Substitutions in a minibinder against bacilliredoxin SAOUHSC_01610

The target was the bacterial protein bacilliredoxin SAOUHSC_01610.

Target sequence: MDMNFDLYMNGVVEQARNEIESAGYEQLTTAEDVDKVLKQDGTTLVMINSVCGCAGGIARPAASHALHYDVLPDRLVTVFAGQDKEATQRAREYFEGYAPSSPSFALVKDGKITEMIERHQIEGHDVMNVINQLQTLFNKYCEER

Starting binder sequence: GLEELRRQFRSFFEQAEDKYARRQGNPLIAAAARRAVRLVETAEDPFEAFLEARRWLRRNAPDDADGQDFVIVLEVVYREERREYERRLRAQ

In silico complex, binder last:
């Protein structure tokens, strides 16, 4: 069997999806799915996934390890930038005041954006730094449990 | 052997060049893939084609999102094929 470029590209995407889904994030692939989740009362952490190196090396590991904590969002979801374009665009419409950024994290509370951790806060930082940023965000907005 | 790797890598990079040379493609990625095809044929170590394509894209298209994705694919392929090649050498 000859090497197949598209097969490798699809494999990279599926590995990134499986990694974040295995960490406990629900994959949102349509604009309708985004609305159903982000309009709910309570807190939702949205991980904006990507195939890029800092997503795989920093953001996804941090997304997983930050959950070893007592204060957590009510819901964990993800949209995949570049792959699930309608879902990603719809999620970004909730992130009023923020430019598009991937990888990134957005905390949405009661249907409104609170804060994001944007690409520039992820790229060039170690995983522990991003875990600390996430847990600080959890403490600030998710407080009970 | 090494000649089979050259044939496989040439095919891989030709597929990438063809995909990105189309009207809706990405001429910078197509150029990187074309450079890789040339290097697969001329370099003593055909794995150098992956490193050169990555280096060229990082220099010439560092902020291009498709280029960044292509570099990730290059790194995955390089790692997997290098590991398999070395495994086969030990089995000889």
């Amino acid at each position: 069997m000859d090497m197949n470029f598209d097969l490798y590209m699809n494999g990279v995407v599926e590995q990134a999806r499986n990694e974040i889904e295995s960490a406990g994030y629900e994959q949102l692939t349509t604009a309708e799915d985004v609305d159903k989740v982000l309009k709910q009362d309570g807190t939702t952490l949205v991980m904006i996934n990507s195939v890029c190196g800092c997503a795989g090396g920093i953001a996804r590991p941090a997304a997983s390890h930050a959950l070893h904590y007592d204060v957590l969002p009510d819901r964990l979801v993800t949209v995949f930038a570049g792959q699930d374009k309608e879902a990603t665009q719809r999620a970004r419409e909730y992130f009023e005041g923020y430019a598009p950024s991937s990888p990134s994290f957005a905390l949405v509370k009661d249907g409104k954006i609170t804060e994001m951790i944007e690409r520039h806060q992820i790229e060039g930082h170690d995983v522990m730094n991003v875990i600390n940023q996430l847990q600080t965000l959890f403490n600030k907005y998710c407080e009970e449990r | 052997g090494l000649e089979e790797l050259r044939r496989q890598f040439r095919s891989f990079f030709e597929q990438a060049e063809d995909k990105y040379a189309r009207r809706q493609g990405n001429p910078l990625i197509a150029a990187a893939a074309r450079r890789a095809v040339r290097l697969v044929e001329t370099a003593e170590d055909p794995f150098e084609a992956f490193l050169e394509a990555r280096r060229w894209l990082r220099r010439n298209a560092p902020d291009d999102a498709d280029g960044q994705d292509f570099v990730i694919v290059l790194e995955v392929v390089y790692r997997e094929e290098r590991r398999e090649y070395e495994r086969r050498l030990r089995a000889q």

All structures and binding outcomes here are computational predictions, and none was measured.

The binder substitution V77F, in helix 4, was predicted to be deleterious. Neither the starting binder nor the mutant could be placed reliably on the target, so no contact explained the result. The starting binder remained the parent sequence.

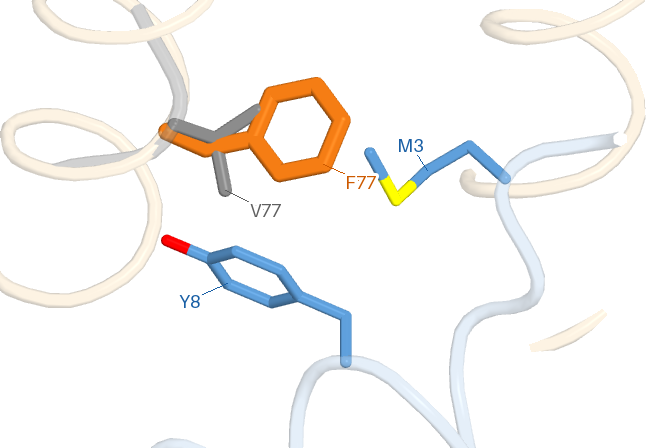
Binder V77F near target M3 and Y8, with the old binder overlaid on the new pose, the old side chain in gray, the new one in orange and target residues in blue. Here and below, any dashes link polar atoms that lie close in one sampled model; a bond that most other predictions lack is treated as absent in the text.

I72N, also in helix 4, was predicted to be neutral. Exchanging a branched hydrocarbon for a small amide left the binding mode unresolved, and the substitution was not kept.

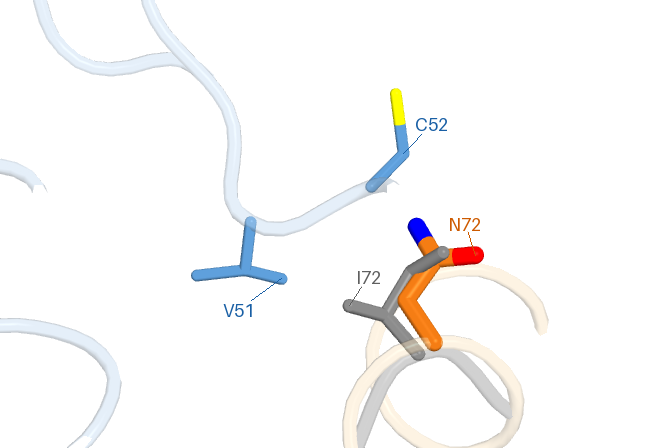
Binder I72N near target V51 and C52, with the old binder overlaid on the new pose.

In helix 1, Y20F was predicted to be deleterious. It removed only the ring hydroxyl, but without a dependable pose the cost could not be traced to an interaction. Binder Y20 stayed.

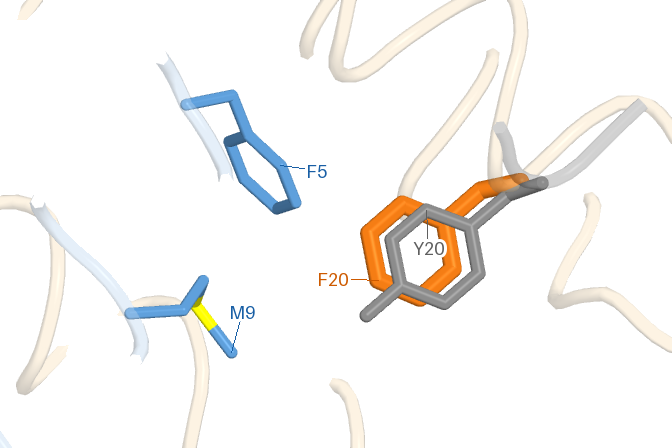
Binder Y20F with target F5 and M9.

The helix 4 double mutant F70Y+V76Y was predicted to be deleterious. It added a hydroxyl at one site and a much larger side chain at the other. Its placement on the target was uncertain, the two effects could not be separated, and both substitutions were dropped.

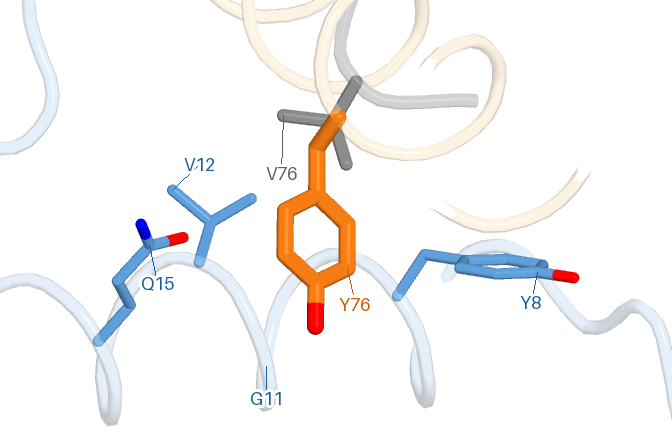
Binder V76Y with target Y8, G11, V12 and Q15.

For Q15F+A16S, in helix 1, the prediction was deleterious. An amide became an aromatic ring and its neighbor gained a hydroxyl, again with no trustworthy complex to interpret. The parent sequence was unchanged.

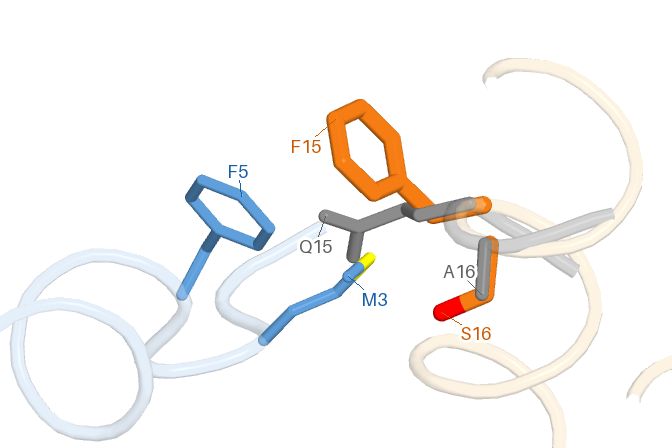
Binder Q15F+A16S near target M3 and F5, with the old binder overlaid on the new pose.

V77A was predicted to be beneficial. The binder now took up a well-defined pose, with A77 on helix 4 resting against target Y8. Since phenylalanine had done worse here, a small side chain may have helped the helix approach the target ring in this background, and alanine's preference for helices may also have contributed. This mutant became the parent sequence.

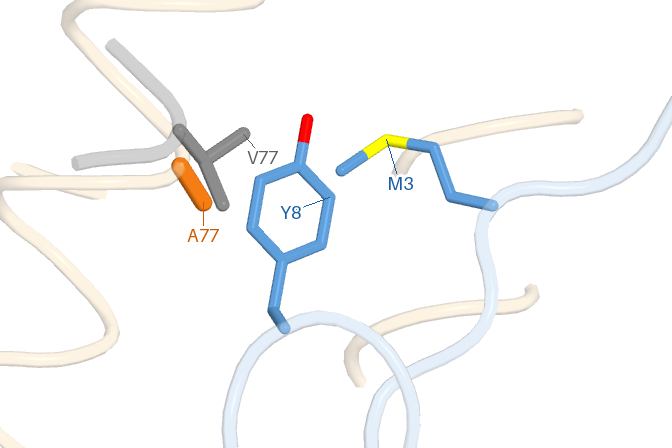
Binder V77A with target M3 and Y8.

A16K was predicted to be strongly deleterious. In the parent sequence, A16 on helix 1 lay against target F5, whereas the mutant had no reliable pose. A long, charged lysine probably could not be accommodated where a methyl group had met the aromatic ring. Alanine was retained.

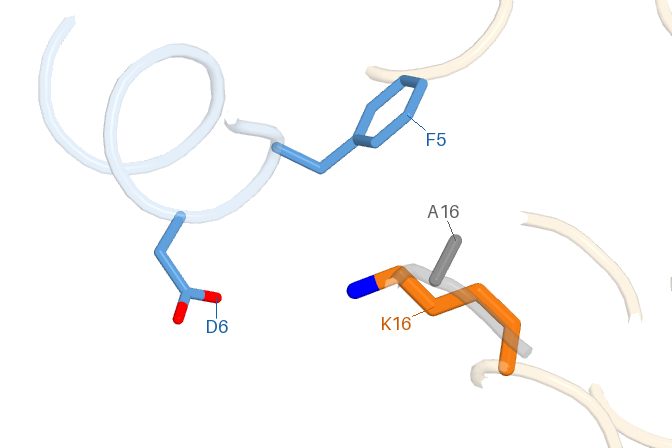
Binder A16K with target F5 and D6.

At the adjacent position, Q15M was predicted to be strongly deleterious. Binder Q15 had hydrogen-bonded to the backbone of target M3 and F5 while also lying against F5, and with methionine the binding mode became uncertain. Methionine has a similar length but lacks the amide, which suggested that those backbone bonds helped hold the target's N-terminal segment in place. The mutant was discarded.

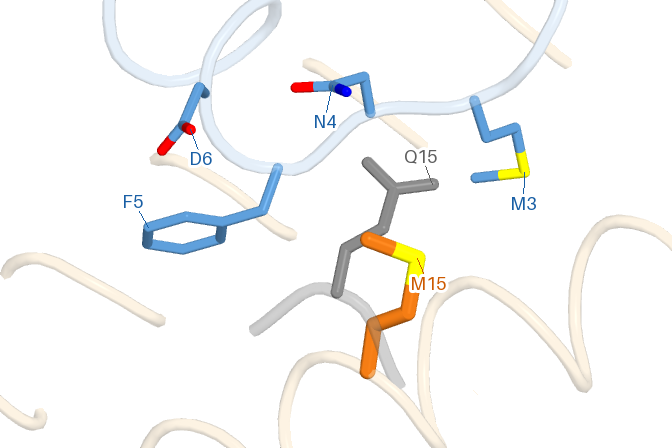
Binder Q15M with target M3, N4, F5 and D6.

K19Y, a turn further along helix 1, was predicted to be beneficial. The lysine had touched target F5 and formed a salt bridge with target D6. Tyrosine kept the F5 contact and reached target M9, plausibly covering this hydrophobic patch better with its broad ring. Binder R23 took over the salt bridge to D6, and binder I72 gained contact with target V12. K19Y joined V77A in the parent sequence.

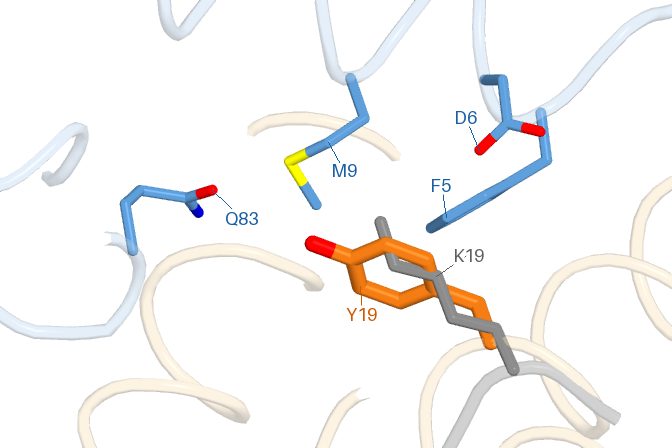
Binder K19Y near target F5, D6, M9 and Q83, with the old binder overlaid on the new pose.

V76I+A77V, in helix 4, was predicted to be neutral. Both positions still met target Y8, though I76 lacked the contact V76 had made with target V12. Binder D69 gained contact with target M9, and binder E80 a hydrogen bond to target Y8. Meanwhile binder F12, Q15 and F50 lost their packing against target Y8, F5 and M3, respectively. Gains and losses may have balanced, and valine at 77 was evidently tolerable in this setting. The pair was not carried forward.

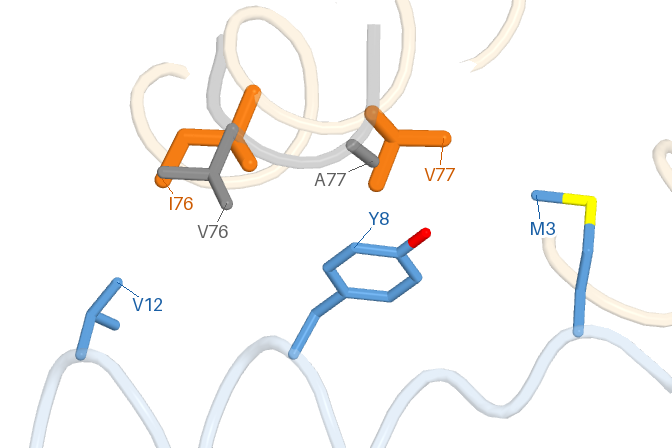
Binder V76I+A77V with target M3, Y8 and V12.

The charge reversal R22E, in helix 1, was predicted to be neutral. Neither side chain made lasting contact with the target, consistent with a position outside the interface. The parent sequence kept R22.

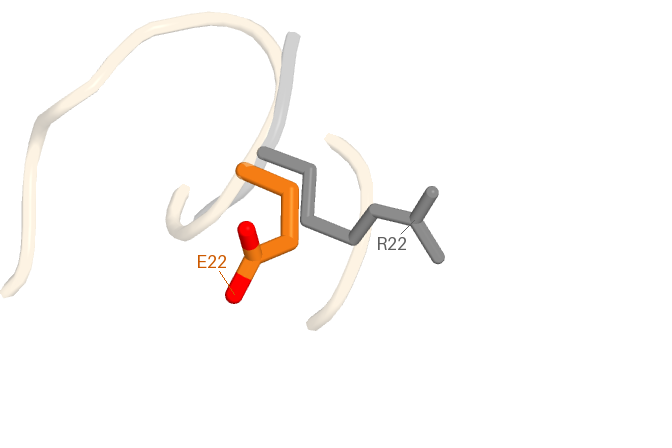
Binder R22E, with no target residue close enough to draw.

Next to it, R23H gave a neutral prediction. The arginine's salt bridge to target D6 disappeared, and histidine made no persistent contact in its place. That ion pair therefore seemed to contribute little, as is common when salt bridges are exposed to water. The substitution was not adopted.

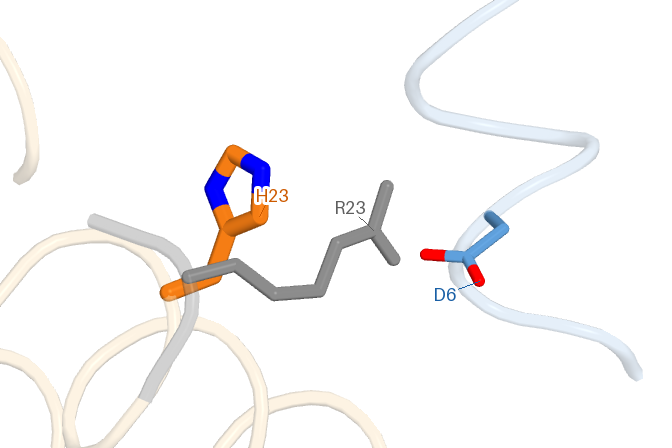
Binder R23H with target D6.

In helix 4, R79E was predicted to be neutral. The position did not engage the target consistently with either charge, and the parent sequence stayed as it was.

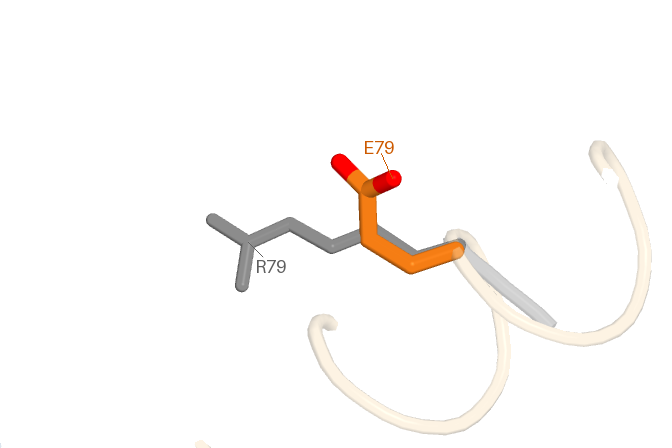
Binder R79E, with no target residue near enough to be shown.

I72Q+E81Q, both in helix 4, was predicted to be beneficial. Binder I72 had leaned on target V12 and C52, while Q72 lay against the target's loop residue V51. Binder Q81 preserved the glutamate's contact with target M3 and its hydrogen bond to target Y8, and binder E80 gained a hydrogen bond to Y8 as well. Glutamine at 72 may have suited the edge of the loop, or removing a charge beside the hydrophobic M3 may have helped. Neither substitution was tested alone, so the credit could not be assigned, and both entered the parent sequence.

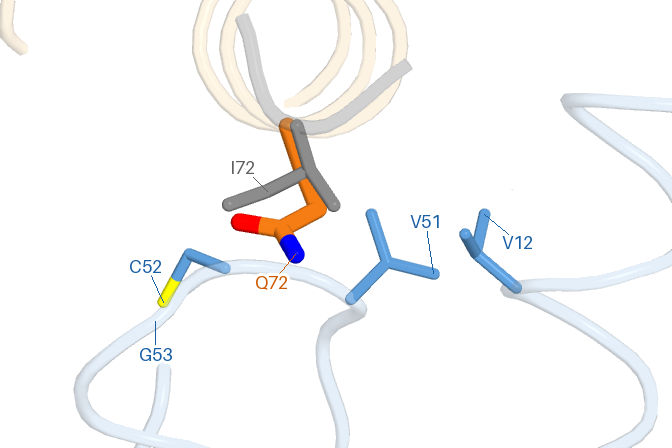
Binder I72Q with target V12, V51, C52 and G53.

F70M, in helix 4, was predicted to be neutral. The phenylalanine had touched target F5, whereas methionine found no stable partner, and binder Q15 also lost its packing against F5. The contacts did not explain why these losses cost so little, although other binder residues around F5 may have sufficed. F70 was retained.

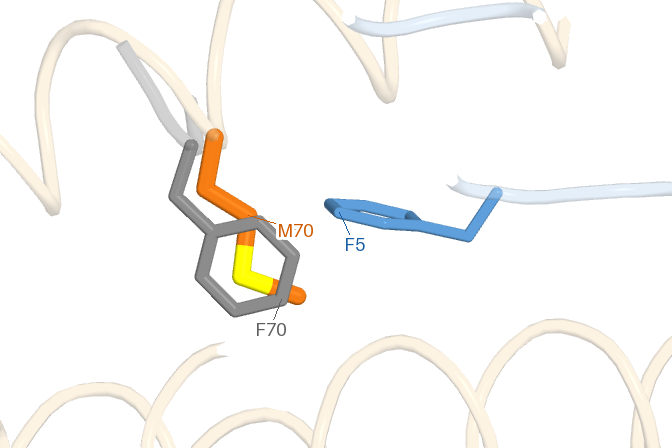
Binder F70M with target F5.

The helix 1 substitution E14A was predicted to be neutral. Neither glutamate nor alanine held a contact with the target, and the mutant was set aside.

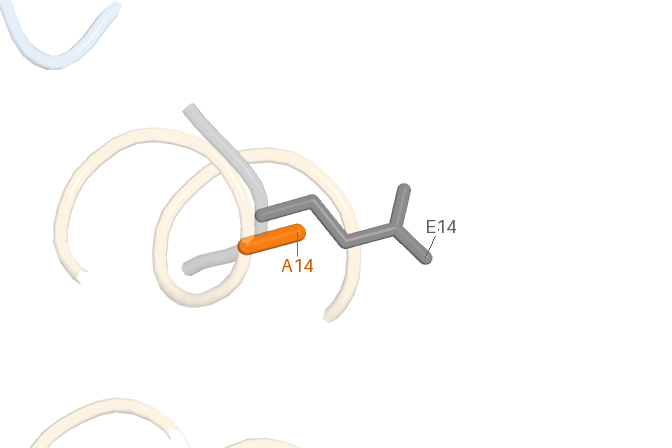
Binder E14A, with no target residue close enough to appear.

Q24K, in helix 1, was predicted to be beneficial. The glutamine had hydrogen-bonded to target K85, and the lysine bonded instead to the backbone of target G82, in a loop. On helix 4, binder Q68 gained contact with target R119, and binder D69 formed a hydrogen bond to the backbone of target C52. Lysine's long reach and terminal ammonium suit an exposed backbone carbonyl, and the distant gains suggested that the binder had also settled slightly differently. K24 was carried into the parent sequence.

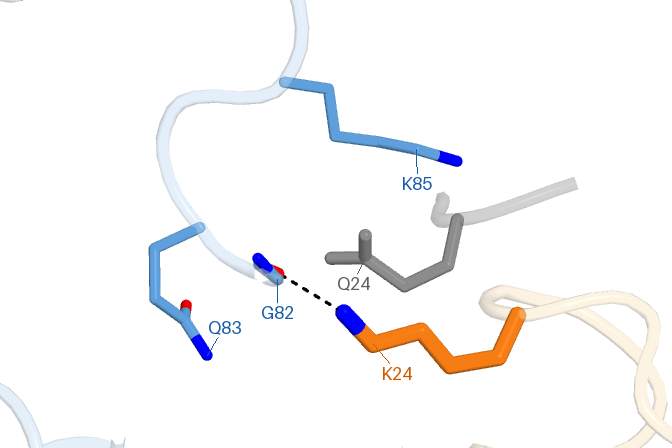
Binder Q24K with target G82, Q83 and K85.

Y20L, in helix 1, was predicted to be strongly deleterious. The tyrosine had rested against target F5, but leucine made no sustained contact. Binder Q8 and K24 lost their hydrogen bonds to the backbone of target M3 and G82, respectively, and binder Q15 lost its packing against F5. Binder R23 also came near the like charge of target K85. A new salt bridge from binder D66 to K85 and a contact between binder D69 and target M9 did not compensate. Tyrosine seemed to help seat the whole helix, and the earlier Y20F result, though from an uncertain pose, hinted that its hydroxyl mattered along with its ring. Y20 was kept.

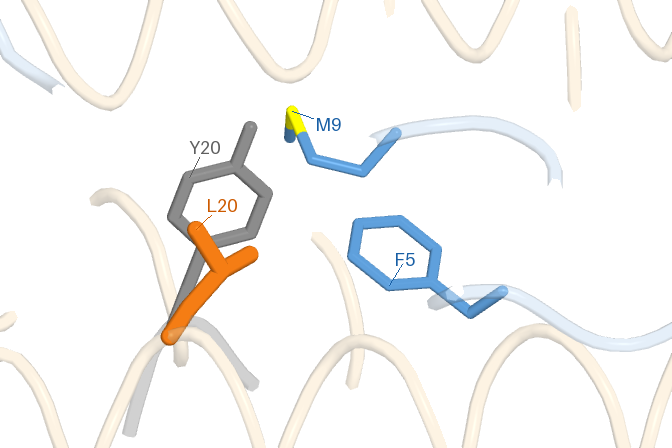
Binder Y20L with target F5 and M9.

For F12L, also in helix 1, the prediction was strongly deleterious. Leucine touched the same target residues as phenylalanine, namely M3, F5 and Y8, but packing was lost between binder Q15 and target F5 and between binder Q68 and target R119. The local contacts did not account for so large an effect. The larger, flat ring probably filled the space among the target's methionine and aromatic side chains more completely. The substitution was rejected.

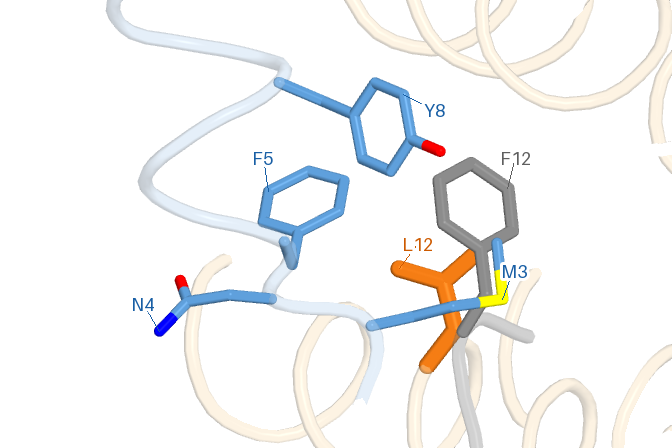
Binder F12L with target M3, N4, F5 and Y8.

The best design overall was K19Y+Q24K+I72Q+V77A+E81Q. It was predicted to bind far better than the starting sequence, and its interface was modelled with confidence.

Final binder sequence: GLEELRRQFRSFFEQAEDYYARRKGNPLIAAAARRAVRLVETAEDPFEAFLEARRWLRRNAPDDADGQDFVQVLEVAYREQRREYERRLRAQ

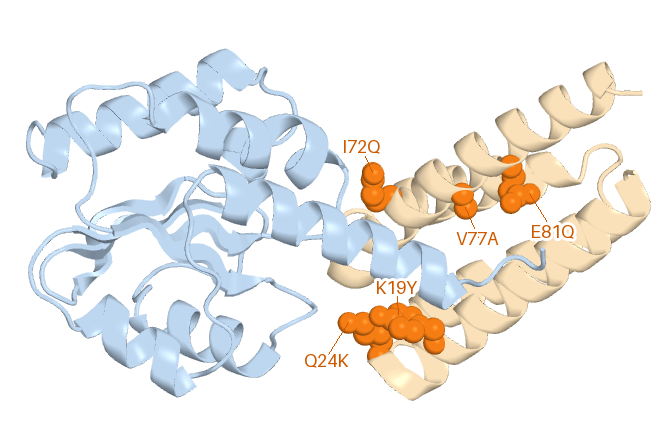
The final complex, with the target in pale blue, the binder in pale orange and the side chains that differ from the start as orange spheres.

The predictions favored a binder that enclosed the target's N-terminal hydrophobic residues M3, F5, Y8 and M9 with helices 1 and 4. On binder helix 1, this meant aromatic side chains at F12, Y19 and Y20, a small residue at A16 against target F5, and amides at Q8 and Q15 to hydrogen-bond to the target backbone, with F9 adding contact to target M3. On helix 4, binder V73 covered target F5 and M9, while compact V76 and A77 met target Y8 and polar E80 and Q81 hydrogen-bonded to it. Beyond this patch, binder K24 and D69 bonded to loop backbone at target G82 and C52, respectively, binder Q72 lay against target V51 and C52, and binder Q68 engaged target R119. The glutamines at 72 and 81 were supported only as a pair.

The predictions most strongly disfavored leucine in place of the rings at binder positions 12 and 20, loss of the amide at 15, and a long, charged side chain at 16. Phenylalanine at 20 or 77 was also unfavorable in the starting background. Charge changes at binder positions 14, 22, 23 and 79 made little difference, as did methionine at 70, so predicted binding appeared to depend more on close aromatic packing and hydrogen bonds to the target backbone than on peripheral charge.